The surface this binder covers belongs to a bacterial DUF2513 domain-containing protein, and the sequence used here may be only one domain of it. The patch is built from neighboring strands and the loops beside them. It is mostly uncharged, with small nonpolar side chains next to glutamines, but an aspartate also lies within the binder's reach. A binder for such a surface has to cover the nonpolar part closely and still satisfy the polar groups. The binder is a nanobody, a single antibody domain that reaches its target mainly through three loops, CDR1, CDR2 and CDR3. Every structure and every effect on binding described below comes from a prediction model; none has been measured in a laboratory.

Target, DUF2513 domain-containing protein: MKRDMNLIRHLLAYVEEQPAGSIVQQVTVPDGTDGPTVGEHIDLMIERRLIEGDVVDVNAPAFVIQRLTWEGHDFLQAVQNDTVWQKILGKAKDLGGSMTLEIAKELGKKYLMEIAGV

Starting nanobody: QVQLVESGGGLVQAGGSLRLSCAASESLSNILIMGWFRQAPGPEREFVATIIINKGKAYYRNSVKGRFTISRDNAKNTVYLQMNNMKPEDTAVYYCAAIAKGDNVPGLLYGYWGQGTQVTVSS

Computed backbone of the complex, before any changes:
């Protein structure tokens, strides 16, 4: 299963939209995304400390998401701008497909500064 | 098929305590997650607490954290909700719900629900 950076960005934004103190046990996903793919990405995001929670069954999926972490908020802030995100995806495509979360975040900061004229 | 039966509801004065029980018809080892939800007069059931059965790890709605405790007793196939320092806004029908191993219900996380137990907190 390949990491889907669009799915990761989508899931982070979805969790951020939820009221403070709420819990997320179900998510909306783009058409054609299967349950195991959603579960694996949530598990990876927990492992990477972007969100707090647990995946109980990757295949159902069954999970609990409590909140974004500080790192999750910082990543989302760097990549949530659609213009910035399209530049990041374009760069990833130029480099042969995918890139790490760390590189995506740093490109996000760079492109945000460029758009702001800094 | 999992059947869930709640008990322990009733009338309590503000500041008082109640303990709800949810007995499962199957071993808790066949259950991934159990949770408590409540419904006051209004549109939707509200999440209260959940427990991941194999880890014993609990998550709470922010407004009940520190007052309510969810726990499990694997020998009795039962999950409990201890409700302390109760407030009138806790008045609702409380539902137990479960996600069992092998369930795949996209868009509907909990596949099994009890019939509910009324909790009323008087001022």
């Amino acid at each position: 299963m390949k990491r889907d950076m669009n799915l990761i960005r989508h899931l982070l934004a979805y969790v951020e939209e939820q009221p403070a103190g709420s819990i997320v046990q179900q998510v909306t996903v783009p058409d054609g995304t299967d349950g195991p793919t959603v579960g694996e990405h949530i598990d990876l995001m927990i492992e990477r400390r972007l969100i707090e929670g647990d995946v109980v069954d990757v295949n159902a999926p069954a999970f609990v998401i409590q909140r974004l972490t500080w790192e999750g908020h910082d990543f989302l802030q760097a990549v949530q701008n659609d213009t910035v995100w399209q530049k990041i995806l374009g760069k990833a495509k130029d480099l042969g497909g995918s890139m790490t979360l760390e590189i995506a975040k740093e490109l996000g900061k760079k492109y945000l500064m460029e758009i702001a004229g800094v | 098929q999992v059947q869930l039966v709640e008990s322990g509801g009733g009338l309590v004065q503000a500041g008082g305590s109640l303990r709800l029980s949810c007995a499962a018809s199957e071993s808790l080892s066949n259950i991934l997650i159990m949770g408590w939800f409540r419904q006051a007069p209004g549109p939707e059931r509200e999440f209260v607490a959940t427990i991941i059965i194999n880890k014993g790890k609990a998550y709470y709605r922010n407004s009940v954290k520190g007052r309510f405790t969810i726990s499990r007793d694997n020998a009795k196939n039962t999950v409990y909700l201890q409700m302390n320092n109760m407030k009138p806004e806790d008045t609702a029908v409380y539902y137990c719900a479960a996600i069992a191993k092998g369930d795949n219900v996209p868009g509907l996380l909990y596949g099994y629900w009890g019939q509910g137990t009324q909790v009323t907190v008087s001022s």

Residues are numbered sequentially along each chain, not by an antibody scheme. In the starting complex, the binder's L32 and I33 in CDR1 lie against the target's V56. In CDR2, I52 covers D54 and V56, K55 and K57 form salt bridges with D54, and Y59 rests on G53, V64 and Q66 while hydrogen bonding to D54. The framework contributes F47, against I23, and N62, whose backbone pairs with that of G21. In CDR3, the backbone of G107 hydrogen bonds to Q26, L109 lies on Q25, and Y110 both touches Q25 and hydrogen bonds to it. Each design below is made from the best one so far, called the parent.

The first design carries Y59A, in CDR2. Relative to the parent, Y59A greatly weakens the predicted association with the target. The tyrosine's ring covers G53, V64 and Q66, and the residue hydrogen bonds to D54; with alanine, the model no longer settles on a reliable placement. The likely reason is that alanine offers neither the ring nor a polar group. The parent is kept.

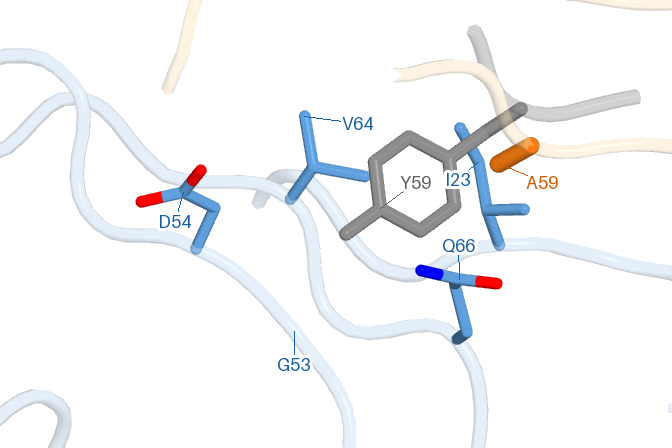
Y59A in CDR2, with the target's I23, G53, D54, V64 and Q66. Each close-up shows one of several predicted models, with close polar atoms joined by dashes; the text counts only contacts that most of the models share.

The next design combines I33Y in CDR1 with N104Y and L109T in CDR3. The binder with these three swaps is predicted to be a comparable hit to the parent. Y33 still covers V56 and adds Q25. Y104 replaces an asparagine that only grazed A60, and now lies on A60, P61 and A62 with a hydrogen bond to the backbone of P61. T109 touches Q25 and Q26. The extra contacts bring no predicted gain, and the model does not show why. The swaps are not carried forward.

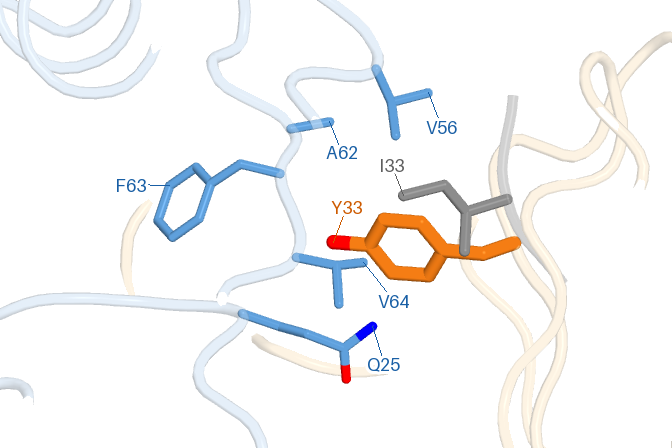
I33Y in CDR1, with the target's Q25, V56, A62, F63 and V64.

L108I, a single swap in CDR3, exchanges two nonpolar side chains of equal size but different branching. The predicted grip of the L108I variant on the target tightens. The contacts do not explain this: L108 makes only a marginal contact with Q26, and I108 makes no lasting one. Any benefit may be indirect, perhaps through the shape of the loop, but that is conjecture. I108 joins the parent.

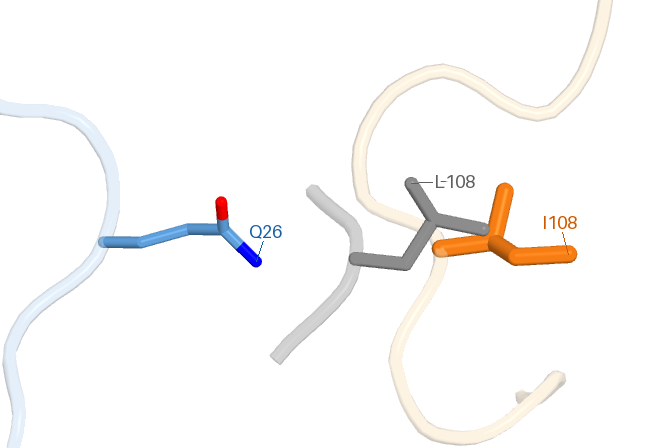
L108I in CDR3, with the target's Q26.

The next design brings I52V and Y59L in CDR2 together with Y110N in CDR3. There is reason to expect, from the model, that this combination makes binding to the target much weaker. V52 keeps V56 but loses D54. L59 still covers V64 and Q66 but gives up I23 and the hydrogen bond to D54, and N110 loses the tyrosine's contacts with Q25. The whole binder shifts, and N62 and L109 lose their contacts with G21 and Q25. Leucine's inability to hydrogen bond to D54 probably contributes, though the three swaps cannot be separated. The parent stands.

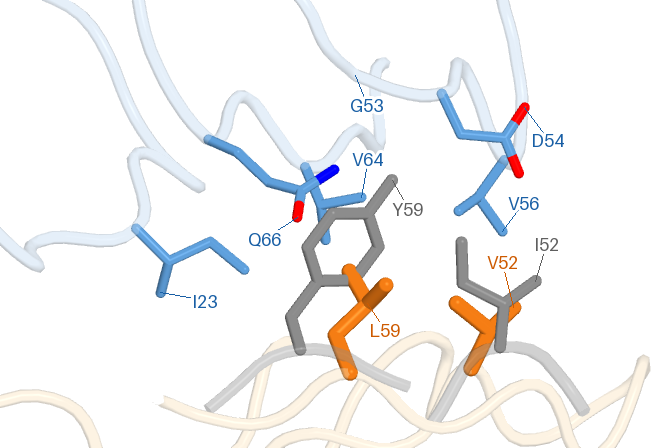
Y59L and I52V in CDR2, with the target's I23, G53, D54, V56, V64 and Q66.

I33L in CDR1 is next combined with N104V and P106L in CDR3. Introduced into this binder, the trio is a predicted improvement for binding. L33 reaches V64 as well as V56. V104 only grazes A60, but L106 lies on G35 and P61, where the proline had no steady contact. K57 and Y59 also come to rest against D54. Added nonpolar cover is a reasonable explanation, although no single swap can be given the credit. All three are carried forward.

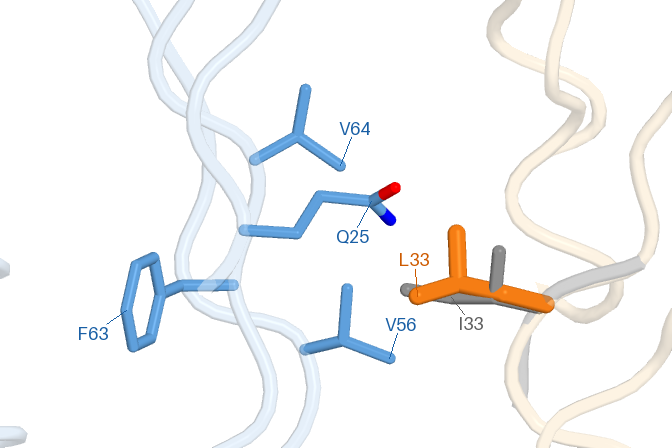
I33L in CDR1, with the target's Q25, V56, F63 and V64.

The following design holds I52Y in CDR2 with G107K and L109Q in CDR3. Relative to the parent, these swaps greatly weaken the predicted association with the target. Before the change, I52 covers D54 and V56, G107 sits at the edge of Q26, and L109 lies on Q25. Afterward the model gives no dependable placement, so no new contacts can be read. Tyrosine is much bulkier than isoleucine and may not fit at position 52, but the other two swaps could be equally responsible. The parent is unchanged.

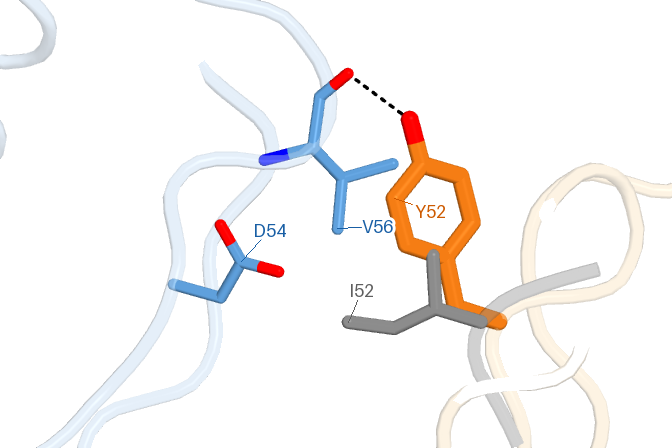
I52Y in CDR2, with the target's D54 and V56.

L32G in CDR1 and L106V in CDR3 both trim a leucine. The binder with both swaps is predicted to be a much weaker hit than the parent. L32 covers V56 and D57, while L106 covers G35 and P61; once both are cut back, the binder's position becomes uncertain. The loss of nonpolar surface is the probable cause, with the two contributions left unresolved. Neither swap is kept.

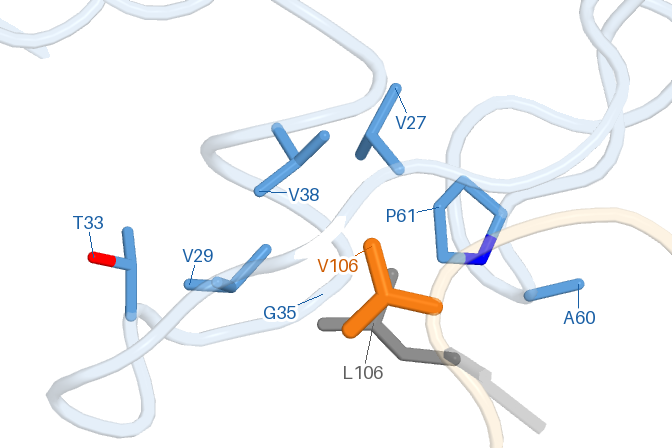
L106V in CDR3, with the target's V27, V29, T33, G35, V38, A60 and P61.

T50M in CDR2 is then joined by V105W and L109H in CDR3. The predicted grip of this variant on the target loosens greatly. M50 gains a firmer hold on V64, W105 merely grazes A60 and P61, and H109 exchanges L109's contact with Q25 for a faint one with Q26. Elsewhere L106 reaches V29, and the backbones of G107 and I108 pair with those of P61 and Q25. L33, however, loses both V56 and V64. That lost nonpolar contact may outweigh the gains, but the swaps cannot be told apart. The parent remains.

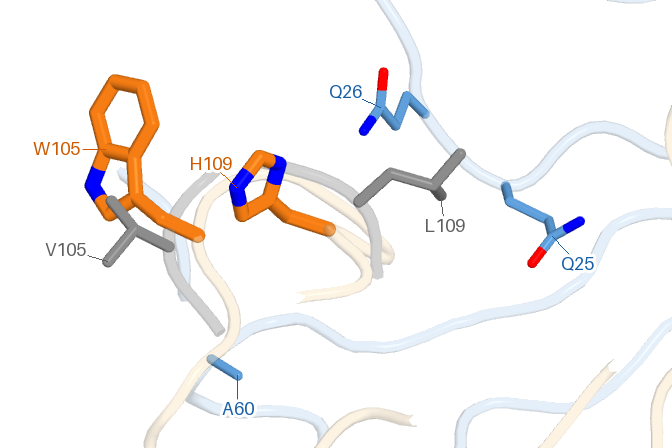
V105W and L109H in CDR3, with the target's Q25, Q26 and A60.

K55E in CDR2 reverses a charge, and I99V in CDR3 shortens a side chain. There is reason to expect, from the model, that the pair makes binding to the target weaker. K55 forms a salt bridge with D54, whereas E55 places a second negative charge near it. V99 loses a marginal contact with Q25, and L33 no longer reaches V64. Repulsion between E55 and D54 is the most plausible reason, though I99V is not excluded. The parent is retained.

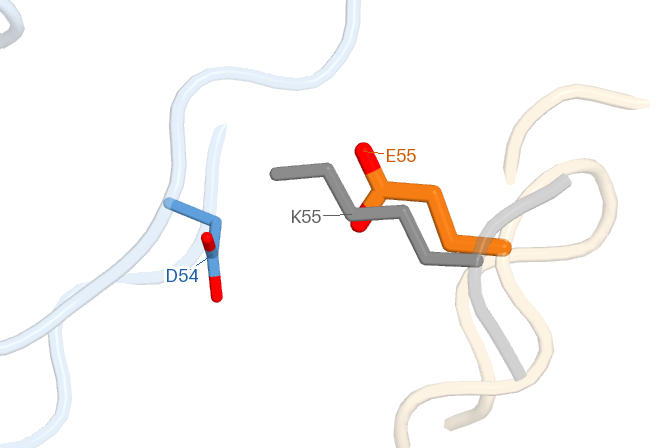
K55E in CDR2, with the target's D54.

L32H in CDR1 and G107T in CDR3 come next. Introduced into this binder, the pair is a predicted setback for binding. H32 nevertheless keeps V56 and D57 and adds a hydrogen bond to D57. The backbone of T107 hydrogen bonds to Q26, as does that of L106. The contacts therefore do not explain the result; they would, if anything, suggest the opposite. Neither swap is carried forward.

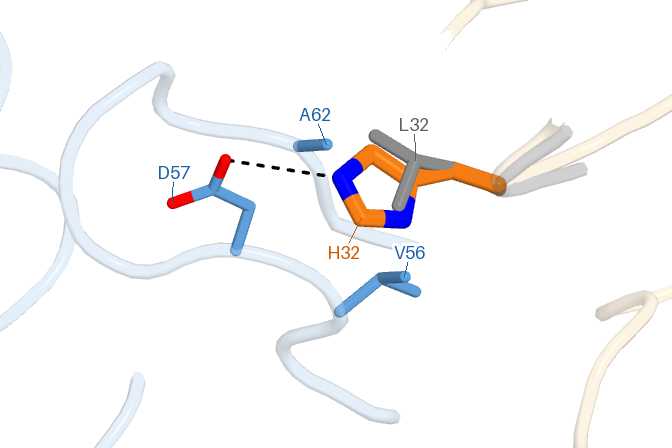
L32H in CDR1, with the target's V56, D57 and A62.

Y59W, in CDR2, is made alone and keeps an aromatic side chain. Relative to the parent, Y59W greatly weakens the predicted association with the target. W59 still covers G53, V64 and Q66 and adds I23, but it loses both the hydrogen bond to D54 and the contact with it. K57 also leaves D54's side, and N62 loses its backbone pairing with G21. An aromatic ring alone is apparently not enough, and tryptophan's greater size may disturb the neighbors. Y59 stays.

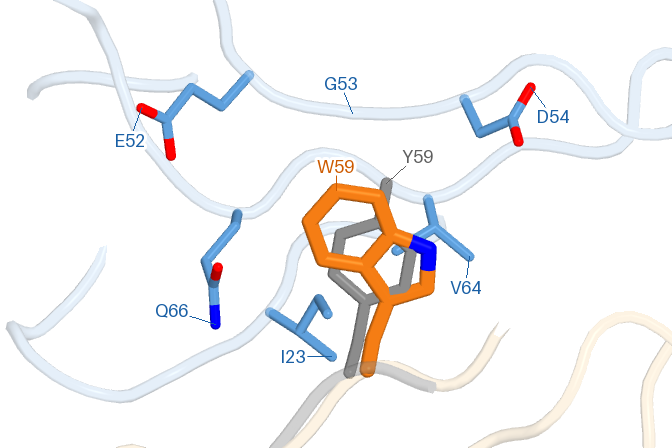
Y59W in CDR2, with the target's I23, E52, G53, D54, V64 and Q66.

I52L and Y59R in CDR2 are combined with I99L in CDR3. The binder with these swaps is predicted to be a much weaker hit than the parent. I52 and Y59 both contact D54, and I99 grazes Q25; with all three replaced, the model finds no placement it can trust. Arginine lacks tyrosine's aromatic ring, so Y59R is a likely contributor, but the test does not isolate it. The parent is kept.

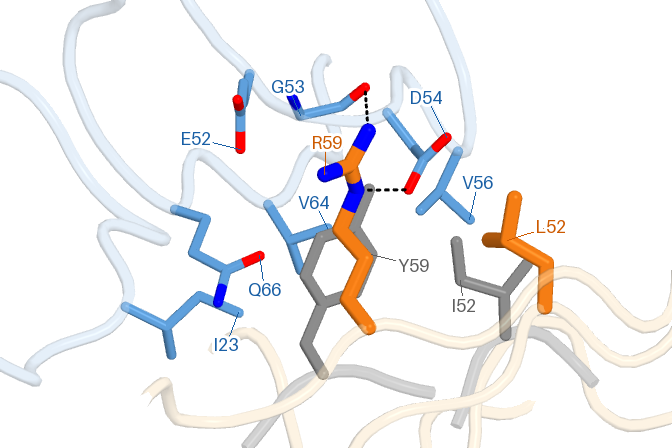
Y59R and I52L in CDR2, with the target's I23, E52, G53, D54, V56, V64 and Q66.

Y59K, again a single swap in CDR2, puts a positive charge near the target's D54. The predicted grip of the Y59K variant on the target loosens greatly. Tyrosine's contacts with G53, D54, V64 and Q66 and its hydrogen bond to D54 give way to an unreliable placement. It seems that a favorable charge cannot replace the aromatic surface. Tyrosine is retained.

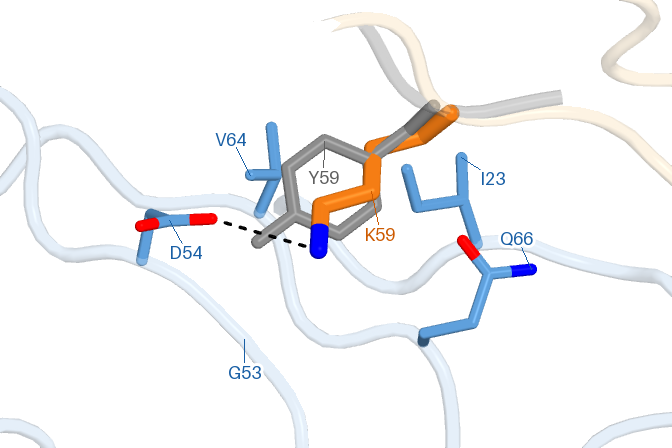
Y59K in CDR2, with the target's I23, G53, D54, V64 and Q66.

T50D in CDR2 is tested with L109N and Y110F in CDR3. There is reason to expect, from the model, that these swaps make binding to the target much weaker. T50 sits at the margin of I23 and V64, while L109 and Y110 both touch Q25, Y110 with a hydrogen bond. None of this survives in a form that can be trusted. A charged aspartate beside nonpolar I23 and V64 is a poor chemical match and may contribute, but the three effects remain entangled. The parent stands.

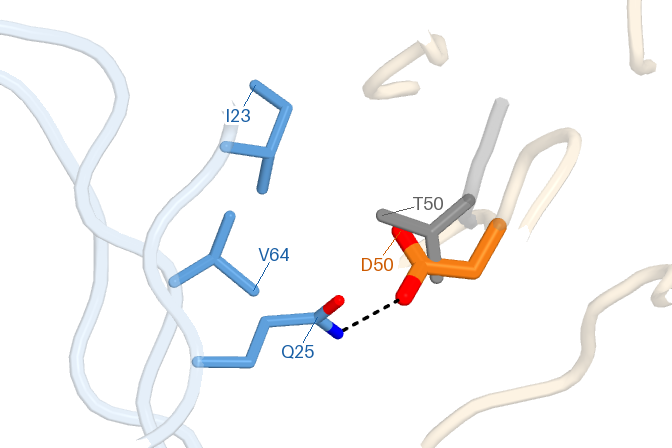
T50D in CDR2, with the target's I23, Q25 and V64.

I99L and Y110E both fall in CDR3. Introduced into this binder, the pair is a predicted improvement for binding. L99 now lies on A62, where I99 only grazed Q25. E110 gives up Y110's contacts with Q25 but touches Q26 and makes two hydrogen bonds to it, one from its backbone. L32 and L33 also gain A62, and F47 gains Q25, while L33 loses V64, K57 its contact with D54, and Y59 its contact with G53. A polar glutamate plausibly suits the polar Q26, but the gain belongs to the pair. Both swaps enter the parent.

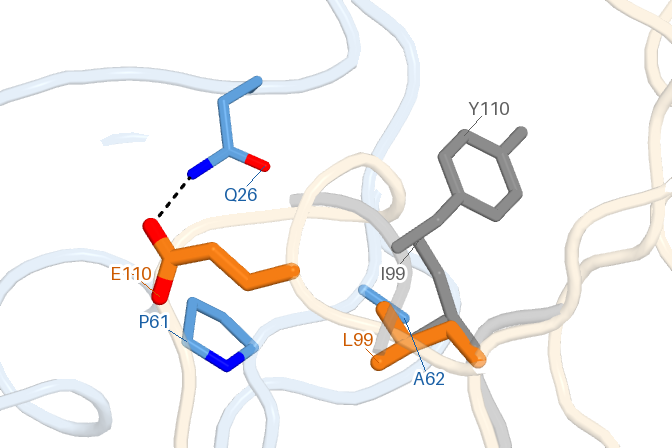
Y110E and I99L in CDR3, with the old binder laid onto the new pose and the target's Q26, P61 and A62.

L33M in CDR1 is combined with L106F and L109I in CDR3. Relative to the parent, the three swaps weaken the predicted association with the target. M33 keeps V56 and A62 and adds F63. F106 keeps its backbone bonds to Q26 and V27 and its cover of V29 and V38, but exchanges side-chain contact with V27 for D34 and P61. I109 holds Q26 just as L109 does. So little is lost that the contacts do not account for the decline. The parent is unchanged.

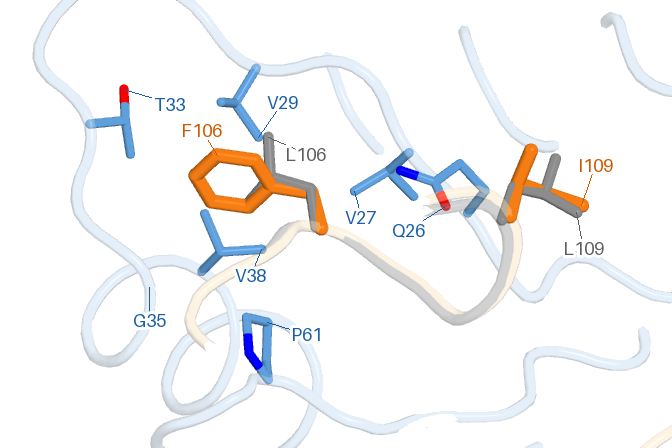
L106F and L109I in CDR3, with the target's Q26, V27, V29, T33, G35, V38 and P61.

The best design overall is therefore the one that combines I33L, I99L, N104V, P106L, L108I and Y110E, and it is predicted to bind far more strongly than the starting nanobody.

Final nanobody: QVQLVESGGGLVQAGGSLRLSCAASESLSNILLMGWFRQAPGPEREFVATIIINKGKAYYRNSVKGRFTISRDNAKNTVYLQMNNMKPEDTAVYYCAALAKGDVVLGILEGYWGQGTQVTVSS

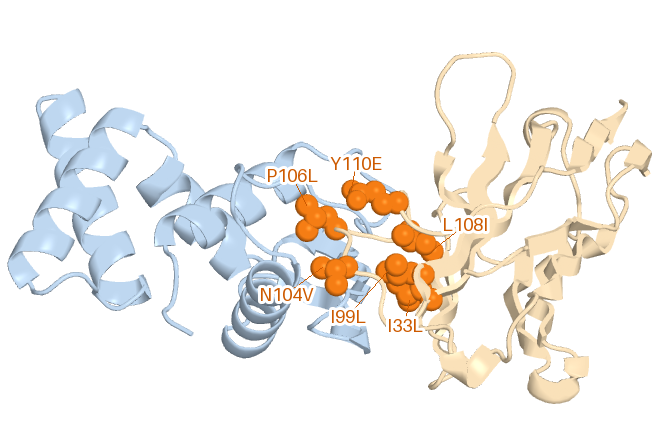
The whole final complex, with the target in pale blue, the binder in pale orange, and the side chains that differ from the start as orange spheres.

What this target wants, as far as the predictions go, is a nonpolar binder surface with a few well-placed polar contacts. The clearest requirement is tyrosine at position 59, which covers I23, V64 and Q66 and hydrogen bonds to D54. Alanine, tryptophan and lysine each fail there on their own, and leucine and arginine fail in combinations. Around D54, the predictions favor positive charge: K57 keeps its salt bridge in the final complex, and a negative charge at position 55 is best avoided, although K55E was tested only alongside I99V.

The nonpolar positions are 32, 33, 52, 99, 106 and 109. Leucine is favored at 32 and 33, against V56 and A62, and isoleucine at 52, against D54 and V56. Leucine at 106 covers V27, V29 and V38, and both the shorter valine and the larger phenylalanine appear in weaker combinations. At 109, leucine is the safest choice; polar replacements bring no gain, and most accompany large losses. Leucine at 99 helps only in company with Y110E, and fails alongside I52L and Y59R. These preferences rest on combined swaps and remain provisional. Isoleucine at 108 is supported by a single swap, though its contacts do not say why.

Near Q26, glutamate at 110 is favored, while asparagine and phenylalanine there belong to much weaker combinations. Threonine at 50 and glycine at 107 are also best left alone, with the same caution about combined swaps. Above all, the predictions advise against judging a swap by its number of contacts: several designs gain contacts here without any predicted gain in binding.